An isoleucine, set in a loop just after two lysines, marked the site where a nanobody was modelled against the molybdopterin synthase sulfur carrier subunit from Anaerolineae. Every structure and binding outcome described here was computed rather than measured.

Target sequence: MKIKVTLYYHLKEKAGTGSLEIDVPEKATIKDLKGMLEARFPALRTHLDNIMILMDKKIVLDEDVLKENAEVAFLTPVGGG

Starting nanobody: EVQLQASGGGFVQPGGSLRLSCAASGATSSIYAMGWFRQAPGKEREFVSAIKLFGGESHYYADSVKGRFTISRDNSKNTVYLQMNSLRAEDTATYYCAWRGVFGSPDEYDYWGQGTQVTVSS

A model of the two together, with the target as the first chain:
Amino acid sequence: MKIKVTLYYHLKEKAGTGSLEIDVPEKATIKDLKGMLEARFPALRTHLDNIMILMDKKIVLDEDVLKENAEVAFLTPVGGG
Amino acid sequence: EVQLQASGGGFVQPGGSLRLSCAASGATSSIYAMGWFRQAPGKEREFVSAIKLFGGESHYYADSVKGRFTISRDNSKNTVYLQMNSLRAEDTATYYCAWRGVFGSPDEYDYWGQGTQVTVSS
């Protein structure tokens, strides 16, 4: 199933793109998507941990299941925390 | 189980400031994050700002508001504030306070209440 991914600020710079589409298995979770993004963009490794993620304008957690054609945004905290 | 009350909207001229409040009541120890979304007439609801509480406090902003808006909280009152400075006409929207708990699925958090109106016009 297709997922639209948006990467904010530092993640955008590390991946070299701010948006992409990716195919994931059915019933894949946010955690599975993180692993796939880190494999595709090794510069993202460790930078997707402990950050806030939105799916279709809702705050989601690692265990949440992805939906067909979902828009998933990976946010970056401000203030260099 | 957790109820949110948003307030602090109003009418303001461009360049002005407003402070929104979102008070949480109920089982507040289960909160993963609290934040703000907004929806202008004829537009899709969009993310504005959030504060993540689980795993250490961190603050998040949409690109369009970064540097102008500041999210904060008062832990003893379970209230989140959004300080909005240098307001522009494009900030005009209904602002909704939202939350995510540490349990359940995203669909269990689709209720956003009535929101608070922010109108920026000269």
């Amino acid at each position: 199933m297709k997922i639209k991914v948006t990467l904010y600020y530092h993640l955008k710079e590390k991946a070299g793109t701010g948006s992409l589409e990716i195919d994931v298995p059915e019933k894949a979770t946010i955690k599975d998507l993180k692993g796939m993004l880190e494999a595709r963009f090794p510069a993202l490794r460790t930078h997707l941990d402990n950050i806030m993620i939105l799916m279709d304008k809702k705050i989601v957690l690692d265990e949440d299941v992805l939906k067909e054609n979902a828009e998933v945004a990976f946010l970056t905290p401000v203030g260099g925390g | 189980e957790v109820q949110l009350q948003a307030s602090g909207g109003g009418f303001v001229q461009p360049g002005g400031s407003l402070r929104l409040s979102c008070a949480a009541s109920g089982a507040t120890s289960s909160i993963y994050a609290m934040g703000w979304f907004r929806q202008a007439p004829g537009k899709e609801r969009e993310f504005v700002s959030a504060i993540k509480l689980f795993g250490g406090e961190s603050h998040y902003y949409a690109d369009s508001v970064k540097g102008r808006f500041t999210i904060s909280r008062d832990n003893s009152k379970n209230t989140v504030y959004l300080q909005m400075n240098s307001l522009r006409a494009e900030d005009t929207a209904t602002y909704y306070c939202a939350w995510r708990g540490v349990f359940g699925s995203p669909d269990e958090y689709d209720y956003w209440g009535q929101g608070t109106q922010v109108t920026v016009s000269s």

Residues are numbered sequentially along each chain, without an antibody scheme, and belong to the binder unless marked as the target's. At the start, CDR1 lay against target I59 and L61, CDR2 met target N50 and M52, and CDR3 reached from target K58 to K67, with framework residues covering much of the remaining site.

## Design 1: Y32T and A33E

With Y32T and A33E, the predicted association deteriorated sharply. In CDR1, Y32 had rested against target I59 and L61, and A33 against target I59; the variant could not be placed reliably. Losing the ring or putting a charge beside these hydrophobic residues could each have been responsible.

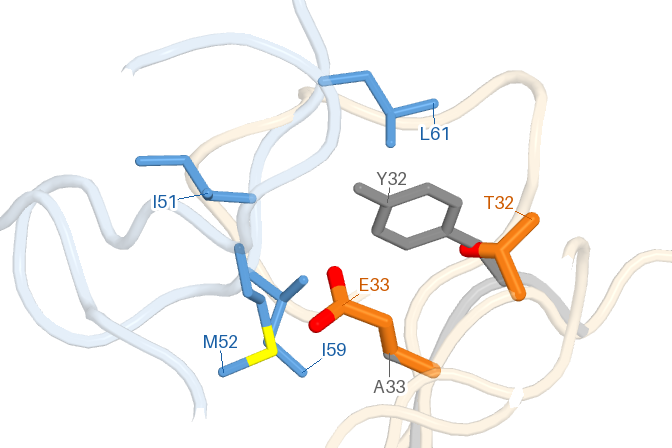
Y32T and A33E are laid onto the earlier pose near target I51, M52, I59 and L61, with old side chains gray, new ones orange and target residues blue. Throughout, dashed lines are the polar contacts of just the one model drawn; the description keeps to bonds found in a majority of the models.

## Design 2: G101S

Following G101S, the modelled complex was less stable. This CDR3 position only grazed target L61 before and after, and S58 gained a hydrogen bond to target N50, so the contacts did not explain the decline.

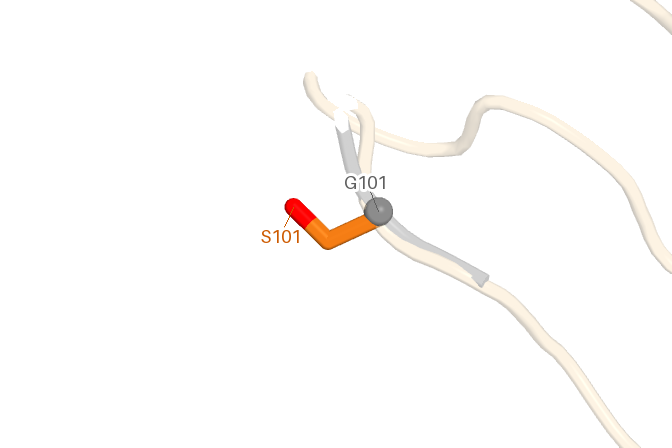
G101S is shown with no target residue close enough to draw.

## Design 3: F103G and P106L

The binder bearing F103G and P106L outperformed the starting design in the prediction, and both CDR3 edits were carried forward. F103 had made no consistent contact, whereas glycine brushed target L61. L106 kept proline's contacts with target K58 and V60 but not D64, and D107 lost its salt bridge to target K58. Leucine may have suited the valine and the lysine's hydrocarbon stem, although this design did not separate the two edits.

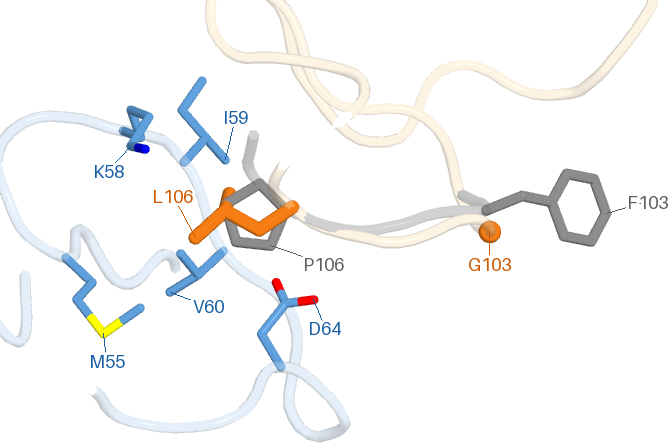
P106L and F103G are shown with target M55, K58, I59, V60 and D64.

## Design 4: R100K and G103Y

When R100K and G103Y were introduced into the best design so far, predicted binding was greatly weakened. In CDR3, K100 still lay against target I59 and L61 but lacked arginine's salt bridge to target D64, and Y103 found no steady partner. Contacts from A33, D63 and L106 to target I59, Y9 and V60, respectively, also disappeared. Lysine kept the charge but may have lacked the reach of arginine's forked guanidinium group.

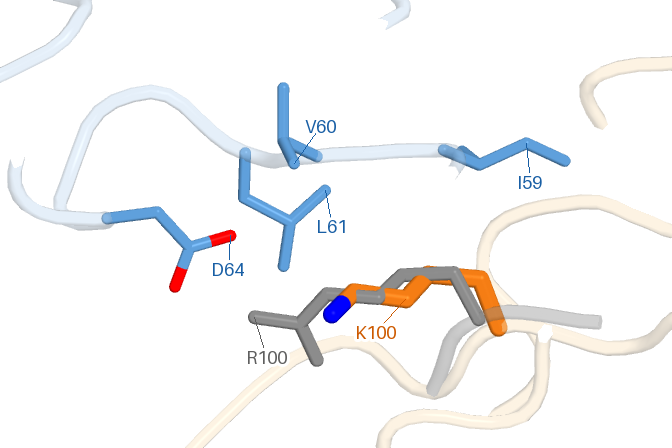
R100K is shown with target I59, V60, L61 and D64.

## Design 5: F54G and D110L

With F54G and D110L, the computed association improved, and both edits were kept. Position 54 in CDR2 only skimmed target N50 in either form. In CDR3, L110 replaced a salt bridge to target K58 with packing against the same lysine. F37 gained contact with target I59, K52 with target M52, and R100 formed a hydrogen bond to the backbone of target I59, while D107 lost its salt bridge to target K67. A closer fit may have outweighed the lost charge pairs.

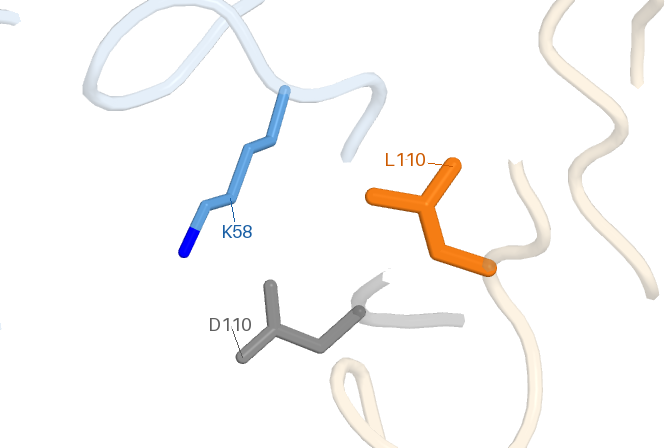
D110L is shown beside target K58, with the old binder laid onto the new pose.

## Design 6: K52W and S105H

Following K52W and S105H, the predicted complex was far less stable. In CDR2, tryptophan retained contact with target I51 and M52 and reached target L61, but lost lysine's hydrogen bond to target N50. The pose shifted, breaking the backbone hydrogen bond from G55 to target N50 and parting Y32 from target I59. Position 105 in CDR3 remained at the fringe of target D64, so the bulky indole seemed the likelier cause.

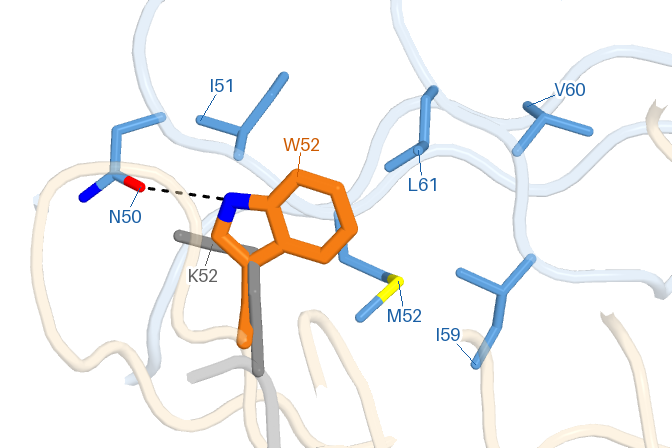
K52W is shown with target N50, I51, M52, I59, V60 and L61.

## Design 7: V102G and L110F

The binder bearing V102G and L110F was predicted to perform like the best design so far, and neither edit was kept. Position 102 in CDR3 stayed in marginal contact with target L61. F110 added target I59 to leucine's contact with target K58, while framework E44 and R45 made polar contacts with target K57. Position 110 apparently had room for a ring, but the added contacts brought no net gain.

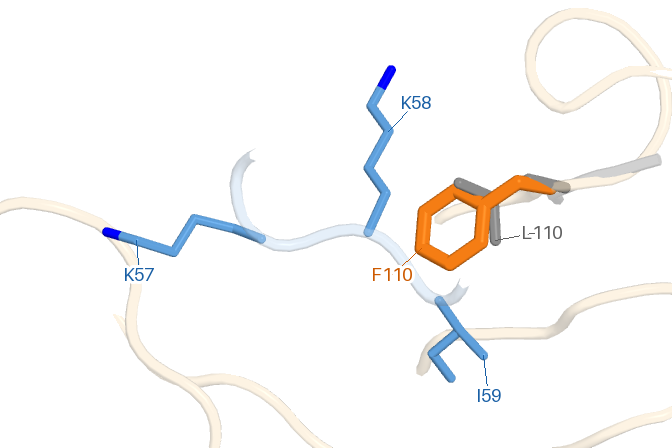
L110F is shown with target K57, K58 and I59.

## Design 8: A33I

When A33I was introduced into the best design so far, predicted binding was severely weakened. Alanine's methyl group had sat against target I59, and with isoleucine no reliable pose emerged. Since the replacement was also hydrophobic, lack of room was the probable explanation, which would fit the earlier glutamate too.

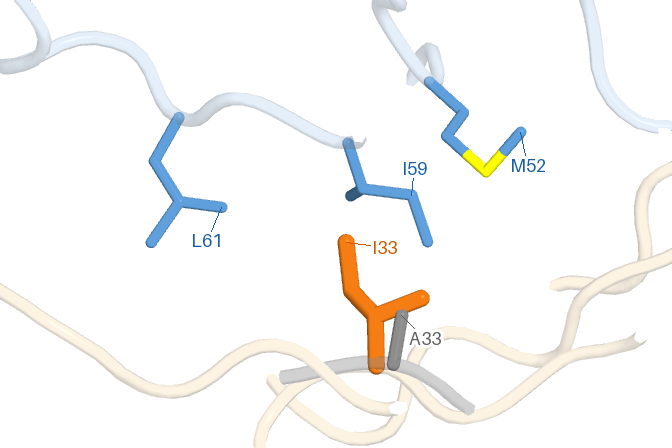
A33I is shown with target M52, I59 and L61.

## Design 9: S58P and L106P

With S58P and L106P, the modelled association deteriorated markedly. In CDR2, P58 settled against target P77, which serine had only grazed, while P106 kept target V60 but exchanged target K58 for D64. F47 lost contact with target M52, K52 with target I51, and G55 its hydrogen bond to target N50. New salt bridges to target K57 and K58 did not compensate. Either proline could have constrained its loop unfavorably.

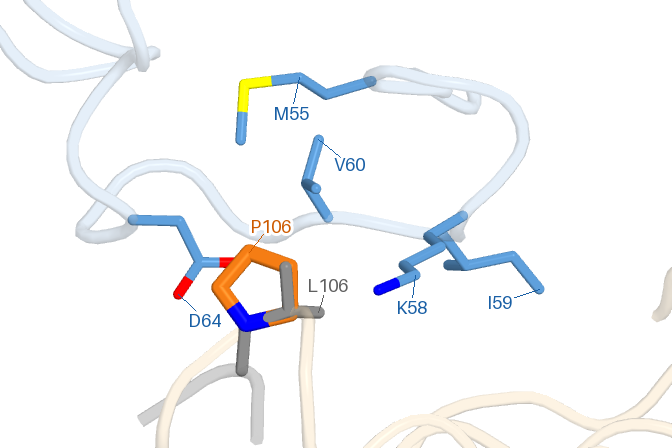
L106P is shown with target M55, K58, I59, V60 and D64.

## Design 10: G103R and L106F

Following G103R and L106F, the computed complex was less stable. F106 added target M55, D64 and K67 to leucine's contacts. R103 remained peripheral, brushing target L61 and E63 but no longer D64, and formed no salt bridge with either acid. The broader contacts did not explain the loss, which could have come from either edit.

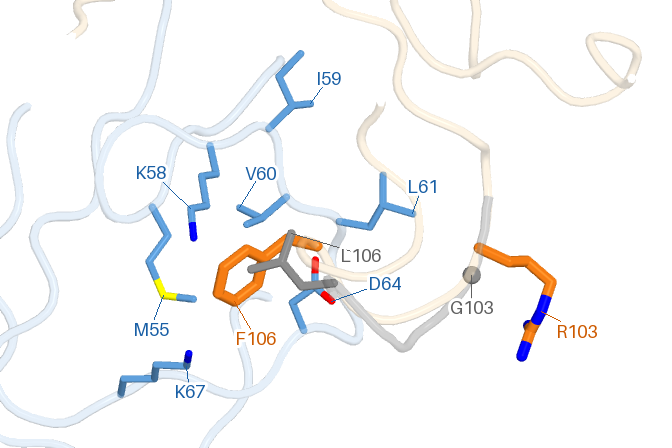
L106F and G103R are shown with target M55, K58, V60, L61, D64 and K67.

## Design 11: Y32P

The binder bearing Y32P was predicted to fall far short of the best design so far. Tyrosine had covered target I59 and L61, and the proline variant had no dependable pose. This single edit pointed to a need for the ring, although proline might also have distorted the CDR1 backbone.

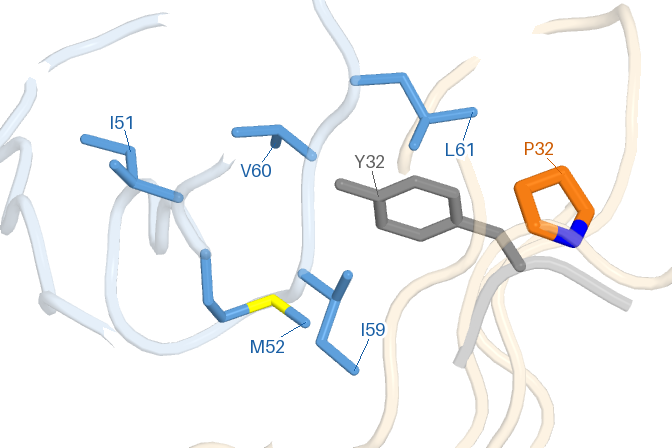
Y32P is shown with target I51, M52, I59, V60 and L61.

## Design 12: G103W and L106P

When G103W and L106P were introduced, predicted binding was much weakened. Of glycine's faint contacts with target L61, E63 and D64, tryptophan retained only the first. P106 again exchanged target K58 for D64, a possible cause. New contacts from E44 to target K57 and from D63 to target Y8 did not offset the loss.

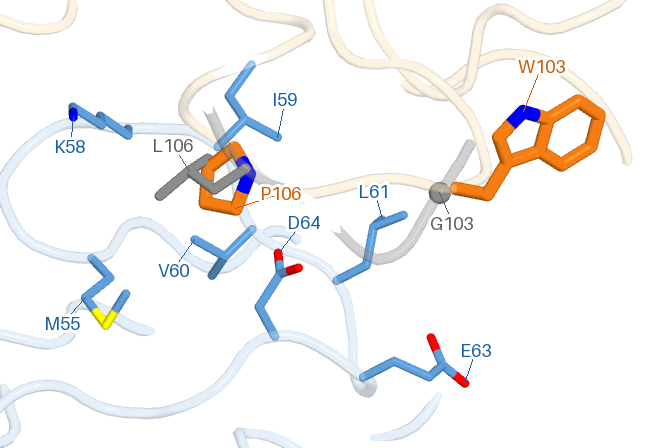
L106P and G103W are shown with target K58, V60, L61, E63 and D64.

## Design 13: G54K and L110K

With G54K and L110K, the predicted association deteriorated steeply. G54 had skimmed target N50 and L110 had leaned on target K58, but neither lysine held a steady contact. Y109 moved against target K58 and I59, while F37 lost the latter. Repulsion between K110 and the target's K57 and K58 was a plausible contributor.

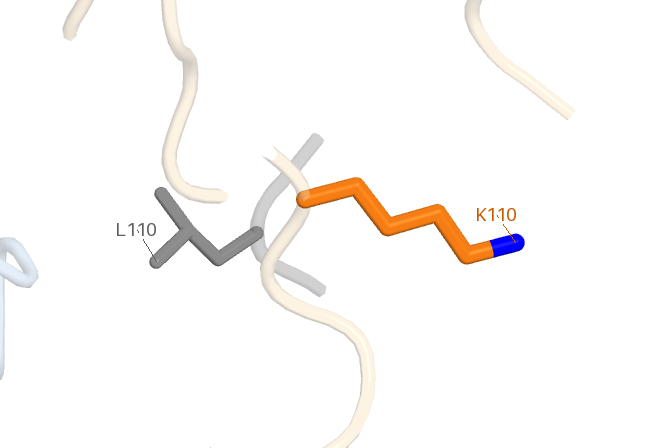
L110K is shown with the old binder laid onto the new pose and no target residue close enough to draw.

## Design 14: L106P

Following L106P alone, the modelled complex was far less stable. Leucine's packing against target K58 and V60 gave way to contact with target D64 only, and a new salt bridge from E44 to target K57 did not make up for it. This isolated the value of leucine over proline and suggested that position 106 had contributed to the outcomes of designs 3, 9 and 12.

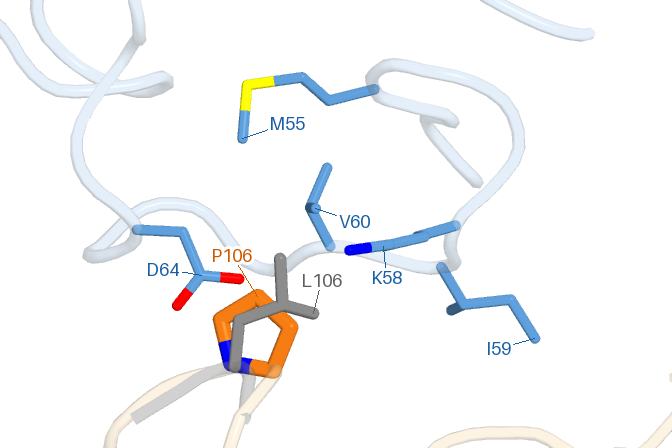
L106P is shown with target M55, K58, I59, V60 and D64.

## Design 15: V102W and G103D

The binder bearing V102W and G103D greatly underperformed the best design so far in the prediction. W102 only grazed target L61, as valine had, and target E63. D103 lost glycine's light contacts with target E63 and D64, perhaps through charge repulsion. Although E44, L106 and Y109 gained contacts, L110 left target K58 and F37 left target I59, suggesting a disturbance beyond the edited positions.

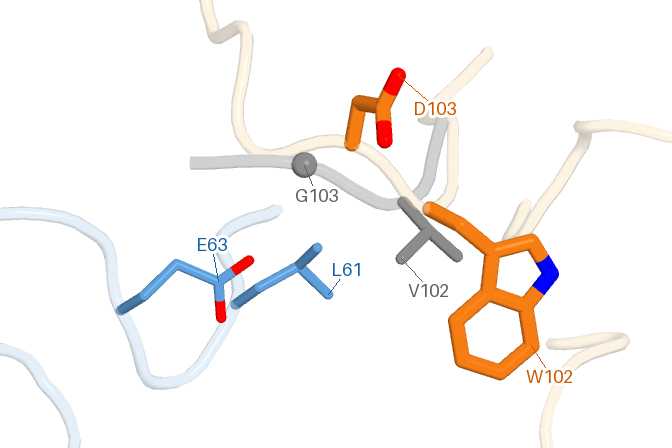
G103D and V102W are shown with target L61 and E63.

## Design 16: R100S and L110G

When R100S and L110G were introduced, computed binding was drastically weakened, and the binder could not be placed with confidence. Serine was presumably too short to replace arginine's packing, hydrogen bond and salt bridge across target I59, L61 and D64. Glycine offered no side chain to target K58, so both edits may have mattered.

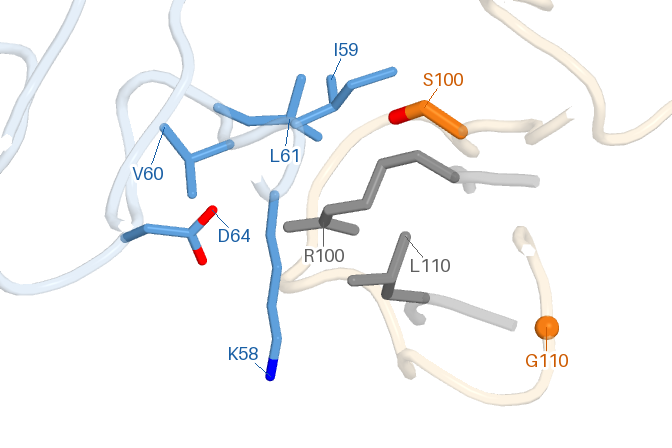
R100S and L110G are shown with target K58, I59, V60, L61 and D64.

## Design 17: Y109G

With Y109G, the predicted association improved, and the edit was kept. Neither residue at this CDR3 position touched the target consistently, so the contacts did not explain the gain. Removing the ring may have helped the loop settle.

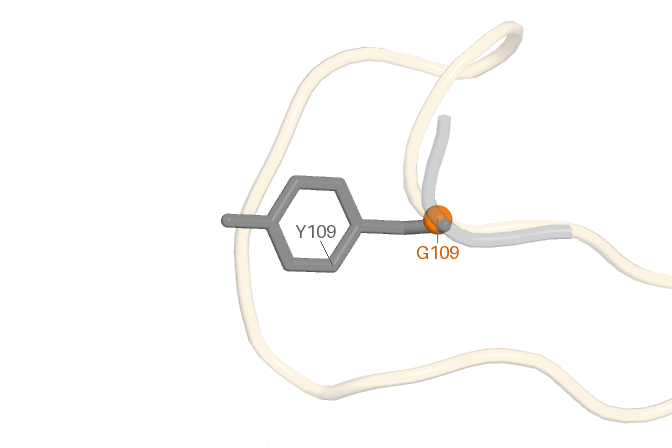
Y109G is shown with no target residue close enough to draw.

## The final design and the target's preferences

Design 17 was the best overall, carrying F54G, F103G, P106L, Y109G and D110L. Its interface was modelled with confidence, and its predicted binding was far better than that of the starting nanobody.

Final sequence: EVQLQASGGGFVQPGGSLRLSCAASGATSSIYAMGWFRQAPGKEREFVSAIKLGGGESHYYADSVKGRFTISRDNSKNTVYLQMNSLRAEDTATYYCAWRGVGGSLDEGLYWGQGTQVTVSS

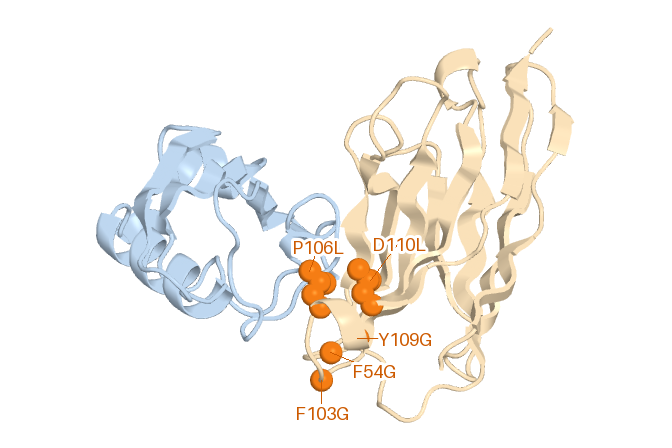
The final complex is shown with the target pale blue, the binder pale orange and side chains that differ from the start as orange spheres.

The predictions favored a binder that enclosed target I59 and L61 with an aromatic Y32, a small A33 and the long R100, which also paired with target D64. Beside target K58 they favored nonpolar side chains: leucine at 106, which also met target V60, and leucine or perhaps phenylalanine at 110. Target N50 was served by hydrogen bonds from K52 and the G55 backbone. Framework F37, F47 and Y60 covered further hydrophobic surface, including target M52, L54 and L75, though these positions were never varied.

Glycine was favored at the peripheral positions 54, 103 and 109, but only the last was tested alone. Single edits argued against proline at 32 or 106, a larger side chain at 33 and serine at 101. Paired edits cautioned against tryptophan at 52, shortening R100, replacing G103 or placing a charge at 110. Extra contacts and salt bridges were not in themselves a sign of better predicted binding.